Interviewer: The target is CheD, a probable bacterial chemoreceptor glutamine deamidase.

Target sequence: MSEENIINVNMAAMNVATPPRHLRTVLGSCVGVFLYEPRLKLGGLVHIMLPDAPEGAAPGSFNPAKFATSGIPALIDLMQKEGAVKKNLVCKICGGAKMFAGFSANSVVDIGSRNQTAVIDTLAKAGLKIVAKDVGGTSGRKILADLETGLIKIMHFNVGEKVI

Starting nanobody: QVQLQESGGGLVQAGGSLRLSCAASGSTDDILTMGWYRQAPGKLRELVAAIFRAGVPTYADSVKGRFTISRDNAKNTVYLQMNSLKAEDTAVYYCNARVLRRPEVQKYWGQGTQVTVSS

Predicted starting complex, target first:
Amino acid sequence: MSEENIINVNMAAMNVATPPRHLRTVLGSCVGVFLYEPRLKLGGLVHIMLPDAPEGAAPGSFNPAKFATSGIPALIDLMQKEGAVKKNLVCKICGGAKMFAGFSANSVVDIGSRNQTAVIDTLAKAGLKIVAKDVGGTSGRKILADLETGLIKIMHFNVGEKVI
Amino acid sequence: QVQLQESGGGLVQAGGSLRLSCAASGSTDDILTMGWYRQAPGKLRELVAAIFRAGVPTYADSVKGRFTISRDNAKNTVYLQMNSLKAEDTAVYYCNARVLRRPEVQKYWGQGTQVTVSS
């Protein structure tokens, strides 16, 4: 597969694609949320860094893709604007690992687990069922979502390759 | 049905610029995605850039930073501004549209426009 057909979705970003493109990202404690509309072969990926959007913040004062509670609704809205029907969306999630950085205080909080919880809760509140997930653990992941099939290839940095 | 008419191709020196246009006509309600593919002799057709109805653009890595896709929904027209052209950009450029025809999506193609980059 050619690099010409790969779209990288960076931390705190989102994007959409159709065949022949693929959506790629690298996940540590962040959670990737992949939504797929099979009839349209339309996929969307958001790379969530943190659980909760700032309470009371003015619209447009923060990047909605950064937080689970704002990024997931924003991705759903974008896909619906592109013709998706919410009830047809297939949802898969990856990431949320417990990453250790020596003596960093943030690694003690286990932001990966907090991201997972916020993502799962936000998806449930939006009425979306998670049909597959590869979350947690202690290793980072590189993921590649194929828009022709809706399958995600996952390469764990210290384990191996799997598909969901 | 949808008809796609490309224009703006031609011969240009390396480092130069061209602007491609593609206008859609016919049954143009529910055009979802418009974009550009290219095909060099002996190669497979490859995606260059696409833009969604909401205005979200995507680019192949080989053109990122040099090409800009834009869309005028009122005119059902997509544009590709091609800057810093290289010999490797020489190809026939095809306009593409994805159109919702419930319950399916249909793809329409233009006839193509030649872009030739000379050194």
């Amino acid at each position: 597969m050619s690099e010409e057909n790969i779209i990288n979705v960076n931390m705190a970003a989102m994007n959409v694609a159709t065949p022949p493109r693929h959506l790629r990202t690298v996940l540590g404690s962040c959670v990737g949320v992949f939504l797929y509309e099979p009839r349209l072969k339309l996929g969307g990926l958001v790379h969530i860094m943190l659980p909760d959007a700032p309470e009371g913040a003015a619209p447009g004062s923060f990047n909605p893709a950064k937080f689970a509670t704002s990024g997931i609704p924003a991705l759903i809205d974008l896909m619906q604007k592109e013709g998706a029907v919410k009830k047809n969306l297939v949802c898969k999630i990856c990431g949320g690992a417990k990453m250790f950085a020596g003596f960093s205080a943030n690694s003690v909080v286990d932001i990966g687990s907090r991201n997972q919880t916020a993502v799962i809760d936000t998806l449930a509140k939006a009425g979306l069922k998670i049909v597959a997930k590869d979350v947690g653990g202690t290793s980072g992941r590189k993921i590649l979502a194929d828009l022709e099939t809706g399958l995600i290839k996952i390469m764990h940095f210290n384990v191996g390759e799997k598909v969901i | 049905q949808v008809q796609l008419q490309e224009s703006g191709g031609g011969l240009v020196q390396a480092g130069g610029s061209l602007r491609l246009s593609c206008a859609a006509s016919g049954s143009t309600d529910d055009i979802l995605t418009m974009g550009w593919y290219r095909q060099a002799p002996g190669k497979l057709r490859e995606l260059v850039a696409a833009i969604f109805r909401a205005g979200v653009p995507t680019y192949a890595d080989s053109v990122k930073g040099r090409f800009t896709i834009s869309r005028d929904n009122a005119k059902n027209t997509v544009y590709l501004q091609m800057n810093s052209l290289k010999a490797e950009d020489t190809a026939v450029y095809y306009c593409n549209a994805r159109v919702l025809r419930r319950p399916e999506v249909q793809k329409y193609w233009g006839q193509g426009t030649q872009v030739t980059v000379s050194s």

Designer: Every structure and outcome here is a computational prediction, not an assay result.

Interviewer: Numbering each chain sequentially, the first trial puts aspartate in place of the binder's Thr58, in CDR2. Is that a predicted gain, loss or neutral for binding?

Designer: A large gain. Threonine only grazes the target's Ile7 and Arg21, whereas aspartate forms a salt bridge with Arg21. Pairing those opposite charges probably outweighs the loss of binder Leu47's contact with the same arginine. This becomes the current lead.

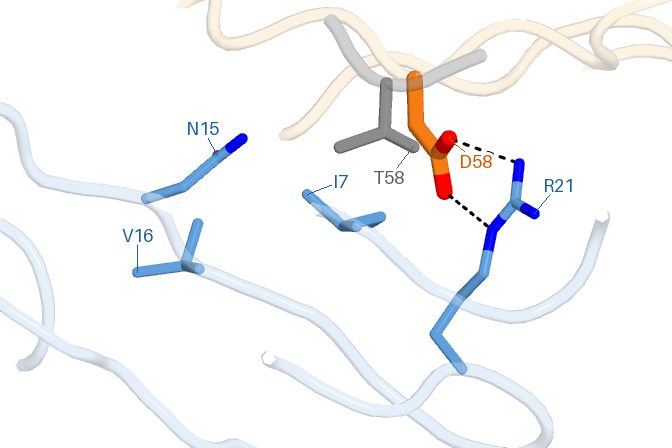
Aspartate (orange) in place of Thr58 (gray), with target Ile7, Asn15, Val16 and Arg21 in blue. Throughout, dashed lines are the polar contacts of just the one model drawn; the discussion ignores those that don't recur across predictions.

Interviewer: If the binder carries tyrosine in place of Phe52, in CDR2, does predicted binding get stronger?

Designer: No, it weakens greatly. Phenylalanine lies against the target's Val16, Ala17, Thr18, Leu42 and Glu82. Tyrosine hydrogen-bonds to the Thr18 backbone but gives up close packing with Val16, Thr18 and Leu42. Its hydroxyl seems a poor fit for this largely nonpolar patch, so Phe52 stays.

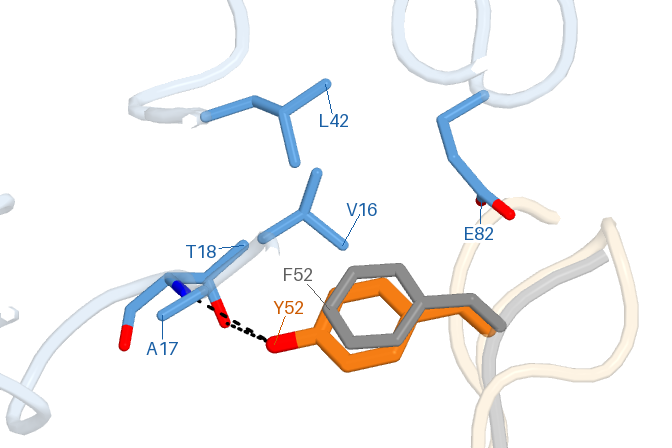
Tyrosine in place of Phe52, with target Val16, Ala17, Thr18, Leu42 and Glu82.

Interviewer: How is modelled binding affected by isoleucine in place of Val56, also in CDR2?

Designer: Positively, and this becomes the current lead. Valine touches the target's Val16 and Leu78, while isoleucine keeps only Leu78, and binder Ala54 loses contact with target Lys81. The extra carbon may fit better against Leu78, but the contacts don't explain the gain.

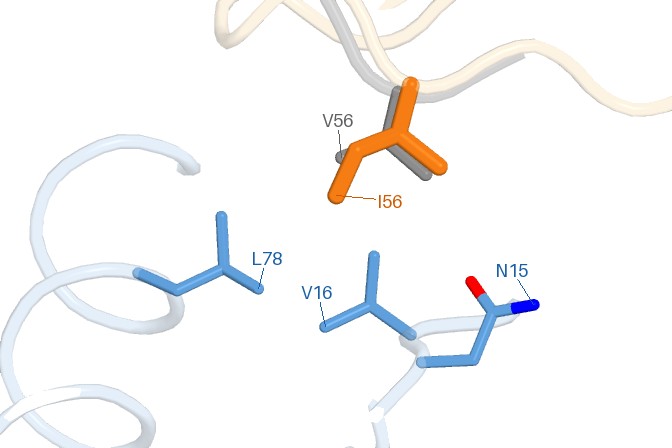
Isoleucine in place of Val56, with target Asn15, Val16 and Leu78.

Interviewer: Is the variant with alanine in place of Val105, in CDR3, expected to bind worse?

Designer: No, better. Valine rests against the target's Leu40, while alanine only brushes Arg39 and Leu40. The binder's Leu100 now meets Leu40, so the smaller side chain may let the loop settle differently. Ala105 joins the current lead.

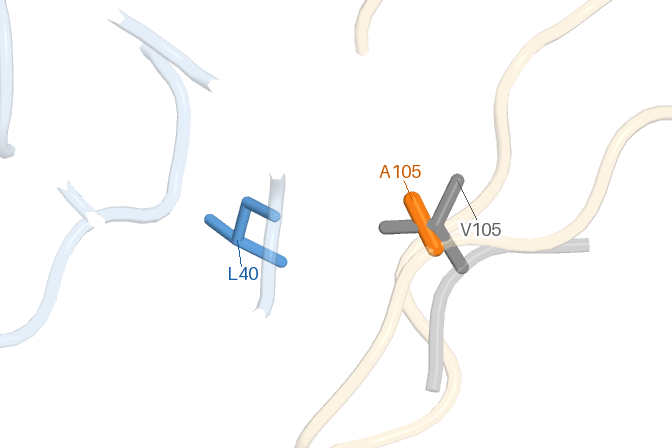
Alanine in place of Val105, with target Leu40.

Interviewer: Does glycine in place of Arg53, in CDR2, improve predicted binding, or is it a liability?

Designer: It's a serious liability. Arginine hydrogen-bonds to the backbone of target Lys81, and its own backbone bonds to Glu82. The glycine variant can't be placed reliably, so its contacts are unknown. Removing the side chain and loosening the loop could both hurt. Arg53 stays.

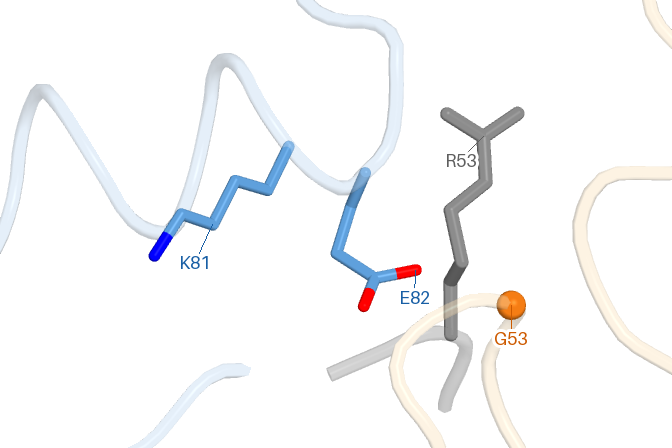
Glycine in place of Arg53, with target Lys81 and Glu82.

Interviewer: How would you label the prediction for threonine in place of the binder's Asp58: gain, loss or neutral?

Designer: A large loss. The restored threonine hydrogen-bonds to the target's Arg21, but it cannot form a salt bridge. That mirrors the first trial and suggests the charge itself matters. Asp58 stays.

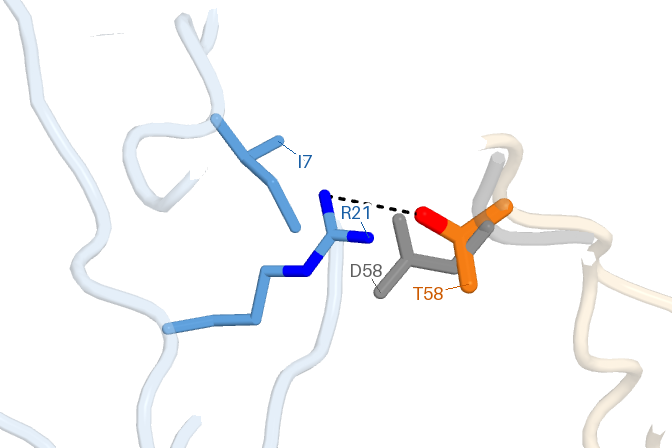
Threonine in place of Asp58, with target Ile7 and Arg21.

Interviewer: With lysine in place of Leu100, in CDR3, would modelled binding strengthen?

Designer: No, it would weaken. Lysine trades leucine's packing against target Leu40 for a hydrogen bond to the Gly83 backbone. Binder Pro103 also loses target Arg39. The binder's Leu32, Arg53 and Ala105 pick up contacts, but apparently these don't compensate. The current lead is unchanged.

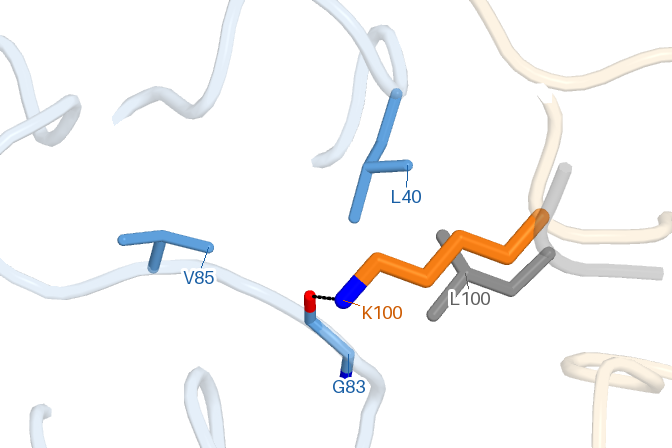
Lysine in place of Leu100, with target Leu40, Gly83 and Val85.

Interviewer: What does isoleucine in place of Ala54, in CDR2, do to predicted binding?

Designer: It harms it badly. The backbone hydrogen bond to target Glu82 survives, and isoleucine adds contact with Leu78 and Lys81. Nothing in those contacts accounts for the loss, though a bulky, branched side chain may strain the loop. Ala54 stays.

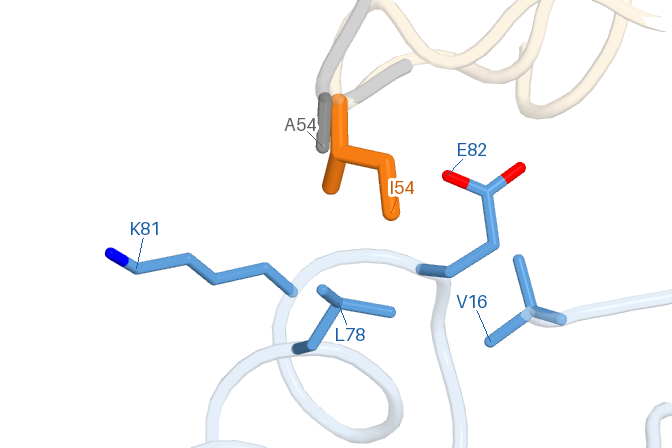
Isoleucine in place of Ala54, with target Val16, Leu78, Lys81 and Glu82.

Interviewer: Is a binder with glutamine in place of Phe52 and arginine in place of Ala54 expected to bind worse?

Designer: Yes, much worse, and its position on the target is uncertain. The pair removes the ring lying across target Val16, Ala17 and Thr18, and adds a long, charged side chain where alanine's backbone bonds to Glu82. Either mutation could be responsible, and neither is kept.

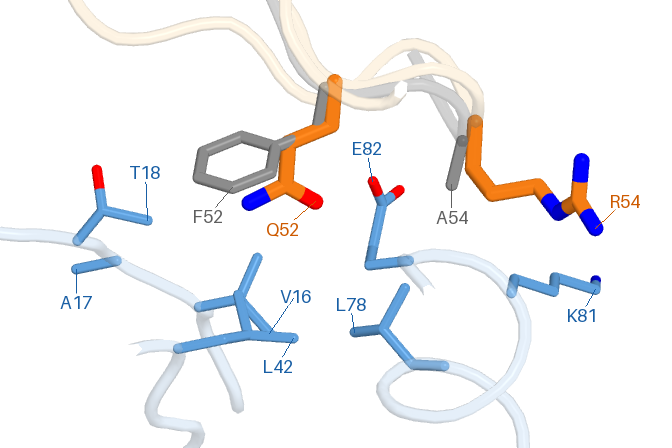
Glutamine in place of Phe52 and arginine in place of Ala54, laid onto the earlier design's pose, with target Val16, Ala17, Thr18, Leu78, Lys81 and Glu82.

Interviewer: Take methionine in place of Ile56, with lysine in place of CDR3's Arg102. Is that a predicted improvement or a liability?

Designer: A major liability. Methionine touches the target's Val16 instead of Leu78. Lysine loses arginine's faint contact with target Gly83 and Val85, and binder Pro103 leaves target Arg39. The two mutations' effects can't be separated, and both are dropped.

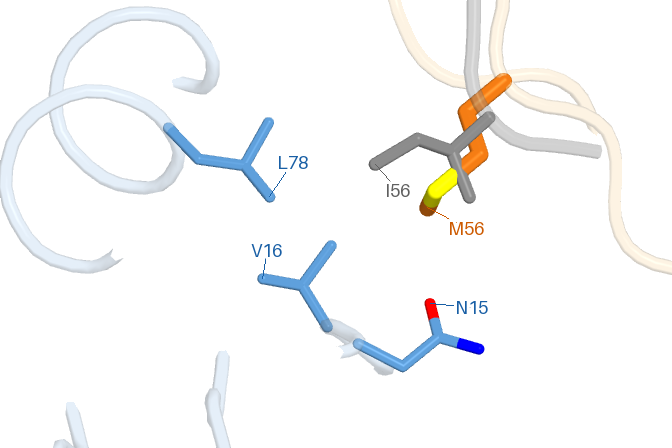
Methionine in place of Ile56, with target Asn15, Val16 and Leu78.

Interviewer: Is glutamate in place of Arg101, in CDR3, a computed gain, loss or neutral?

Designer: Neutral. Neither side chain makes lasting contact with the target, which probably explains why reversing the charge matters so little. The binder's framework residue Asp61 loses contact with target Glu4, at no evident cost. The current lead keeps Arg101.

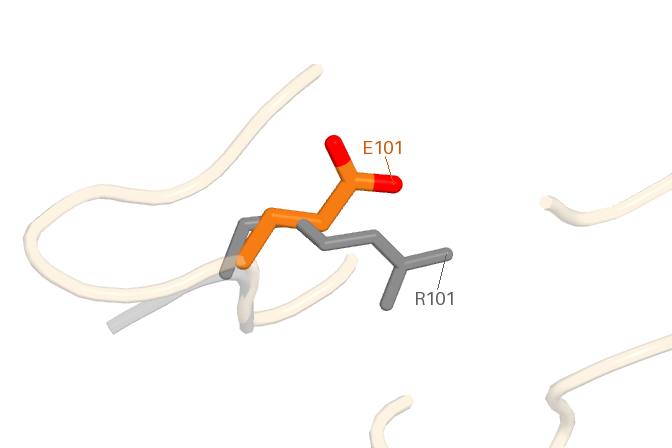
Glutamate in place of Arg101, with no target residue close enough to draw.

Interviewer: If CDR3 carries glycine in place of Pro103, does predicted binding get stronger?

Designer: No, it stays about the same. Proline sits against the target's Arg39, whereas glycine only skims Arg39 and Leu40, and binder Leu100 loses its contact with Leu40. Added flexibility might offset those losses, but the contacts don't show how. The current lead stands.

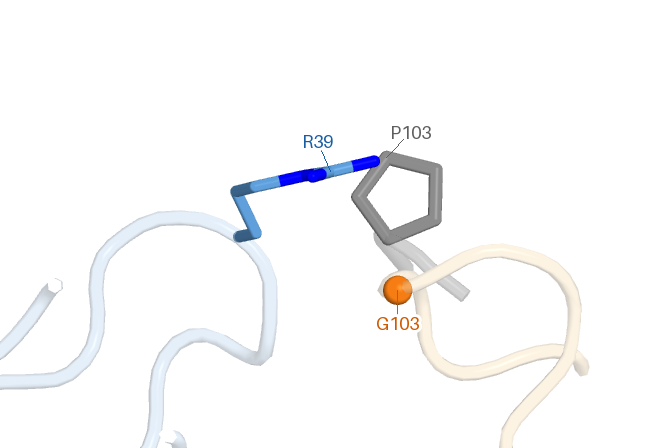
Glycine in place of Pro103, with target Arg39.

Interviewer: How does modelled binding respond to methionine in place of Ile56, with asparagine in place of CDR3's Arg98?

Designer: Very negatively, and no dependable binding arrangement emerges. In the current lead, Ile56 contacts target Leu78 and Arg98 hydrogen-bonds to the backbone of target Leu40. Asparagine may be too short for that bond, but the methionine could equally be responsible. Neither is kept.

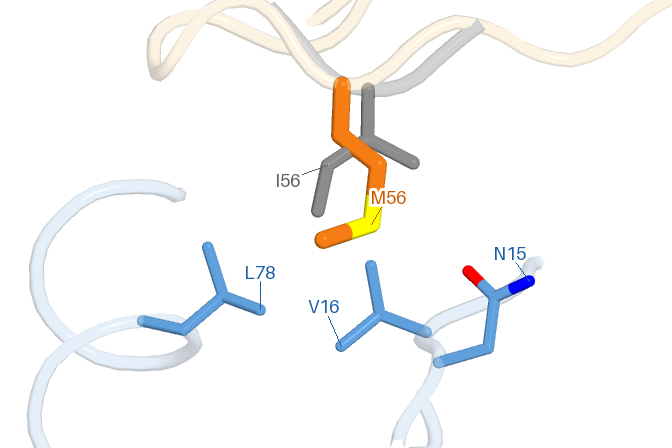
Methionine in place of Ile56, with target Asn15, Val16 and Leu78.

Interviewer: Is the variant with methionine in place of the binder's Arg53 expected to bind worse?

Designer: Yes, far worse. Methionine lies against target Glu82 and preserves the backbone bond to it, but its side chain cannot donate a hydrogen bond to the backbone of target Lys81. That probably matters, though binder Asp61 and Pro103 also lose contacts. Arg53 stays.

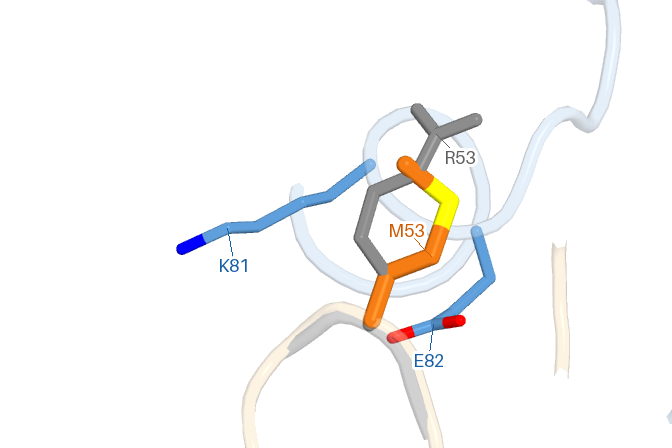
Methionine in place of Arg53, with target Lys81 and Glu82.

Interviewer: Does leucine in place of the binder's Ile56 help predicted binding or hurt it?

Designer: It hurts greatly. Leucine loses the target's Leu78 and only grazes Asn15 and Val16, while binder Pro103 loses target Arg39. Leucine and isoleucine are isomers, so shape looks decisive: branching next to the backbone, as in valine and isoleucine, seems to suit this spot. Ile56 stays.

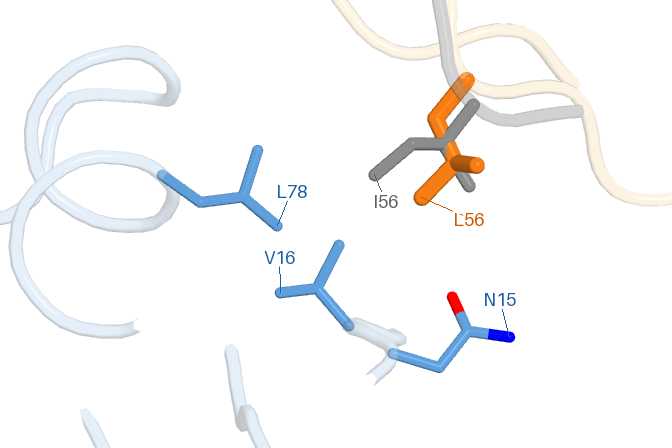
Leucine in place of Ile56, with target Asn15, Val16 and Leu78.

Interviewer: What label does the prediction give methionine in place of the binder's Leu100?

Designer: A large loss. Leucine nestles against target Leu40, whereas methionine makes only glancing contact with Arg39, Leu40 and Gly83. Binder Pro103 again loses target Arg39. Methionine offers neither leucine's packing nor lysine's hydrogen bond, which may be why it fares worse than both. It isn't kept.

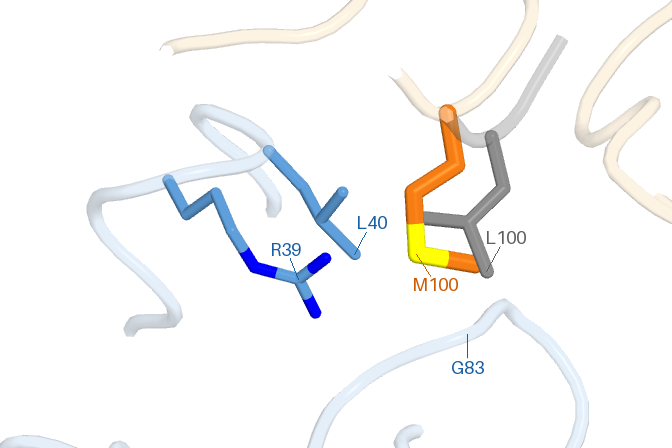
Methionine in place of Leu100, with target Arg39, Leu40 and Gly83.

Interviewer: Would tyrosine in place of the binder's Arg53 strengthen modelled binding?

Designer: No, it would weaken it sharply. As with methionine, the backbone bond to target Glu82 remains, the bond to Lys81 disappears, and binder Asp61 and Pro103 lose contacts. Arginine's reach and hydrogen-bonding tip appear hard to replace, so it stays.

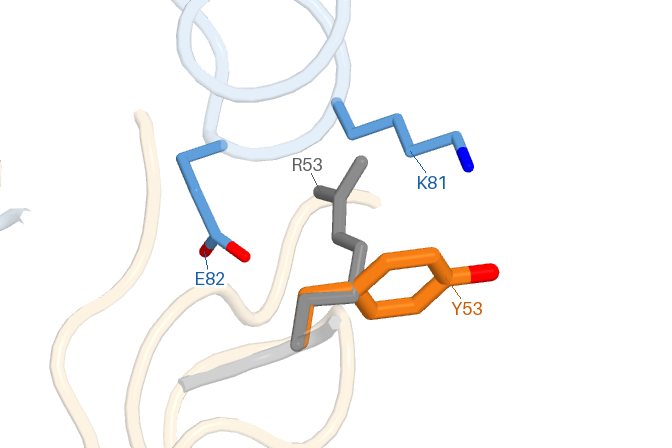
Tyrosine in place of Arg53, with target Lys81 and Glu82.

Interviewer: How is predicted binding affected by lysine in place of Leu100 together with glycine in place of Pro103, both in CDR3?

Designer: Positively, although the lysine alone was a loss and the glycine alone neutral. Lysine now both lies against target Leu40 and hydrogen-bonds to the Gly83 backbone. Glycine gives up proline's close contact with target Arg39, but the backbone of binder Arg102 bonds to that residue. Binder Leu32 and Arg53 gain contacts, as with lysine alone. Glycine may free the loop so lysine can make both interactions. The pair joins the current lead.

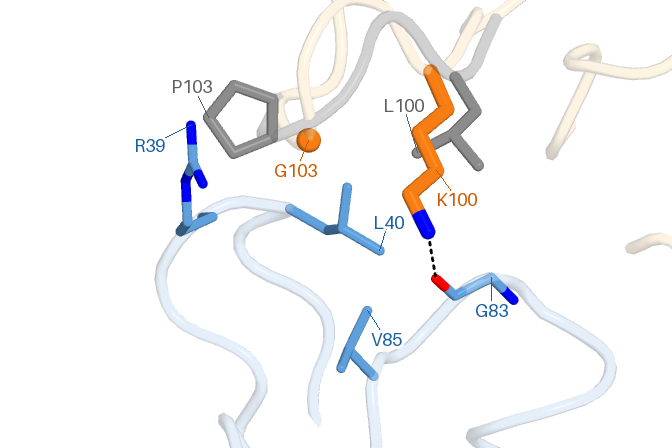
Lysine in place of Leu100 and glycine in place of Pro103, with target Arg39, Leu40, Gly83 and Val85.

Interviewer: Which design comes out best overall?

Designer: That one, carrying Ile56, Asp58, Lys100, Gly103 and Ala105. It is predicted to bind far better than the starting nanobody, with a confidently modelled interface.

Final nanobody: QVQLQESGGGLVQAGGSLRLSCAASGSTDDILTMGWYRQAPGKLRELVAAIFRAGIPDYADSVKGRFTISRDNAKNTVYLQMNSLKAEDTAVYYCNARVKRRGEAQKYWGQGTQVTVSS

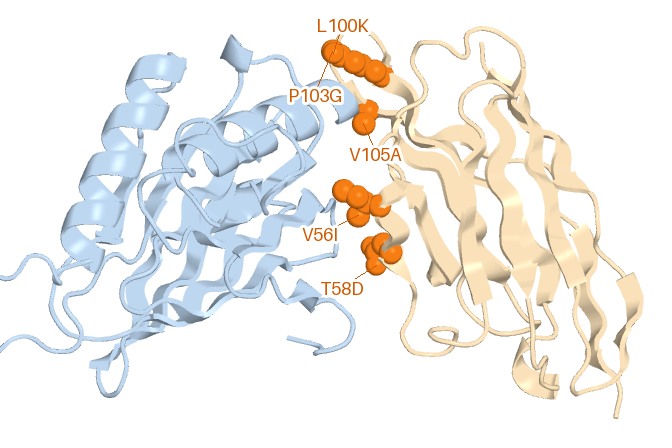
The final complex, with the target pale blue, the binder pale orange and the side chains that differ from the start as orange spheres.

Interviewer: What does this target want from a binder?

Designer: In CDR2, the predictions favor phenylalanine at 52 across target Val16, Ala17 and Thr18, and arginine at 53 bonding to the backbone of target Lys81. They favor a small alanine at 54, isoleucine at 56 against target Leu78, and aspartate at 58 paired with target Arg21.

In CDR3, they favor a small residue at 105 and lysine at 100 combined with glycine at 103, around the target's Arg39, Leu40 and Gly83. The modelled interface also has binder Arg98 bonding to the backbone of target Leu40 and binder Glu104 forming a salt bridge with target Arg39, though neither is varied alone. Binder position 101 tolerates a charge reversal.

The predictions argue against giving the binder tyrosine at 52, glycine, methionine or tyrosine at 53, a bulky isoleucine at 54, leucine at 56 or an uncharged threonine at 58. At 100, they disfavor methionine, and lysine unless glycine at 103 comes with it.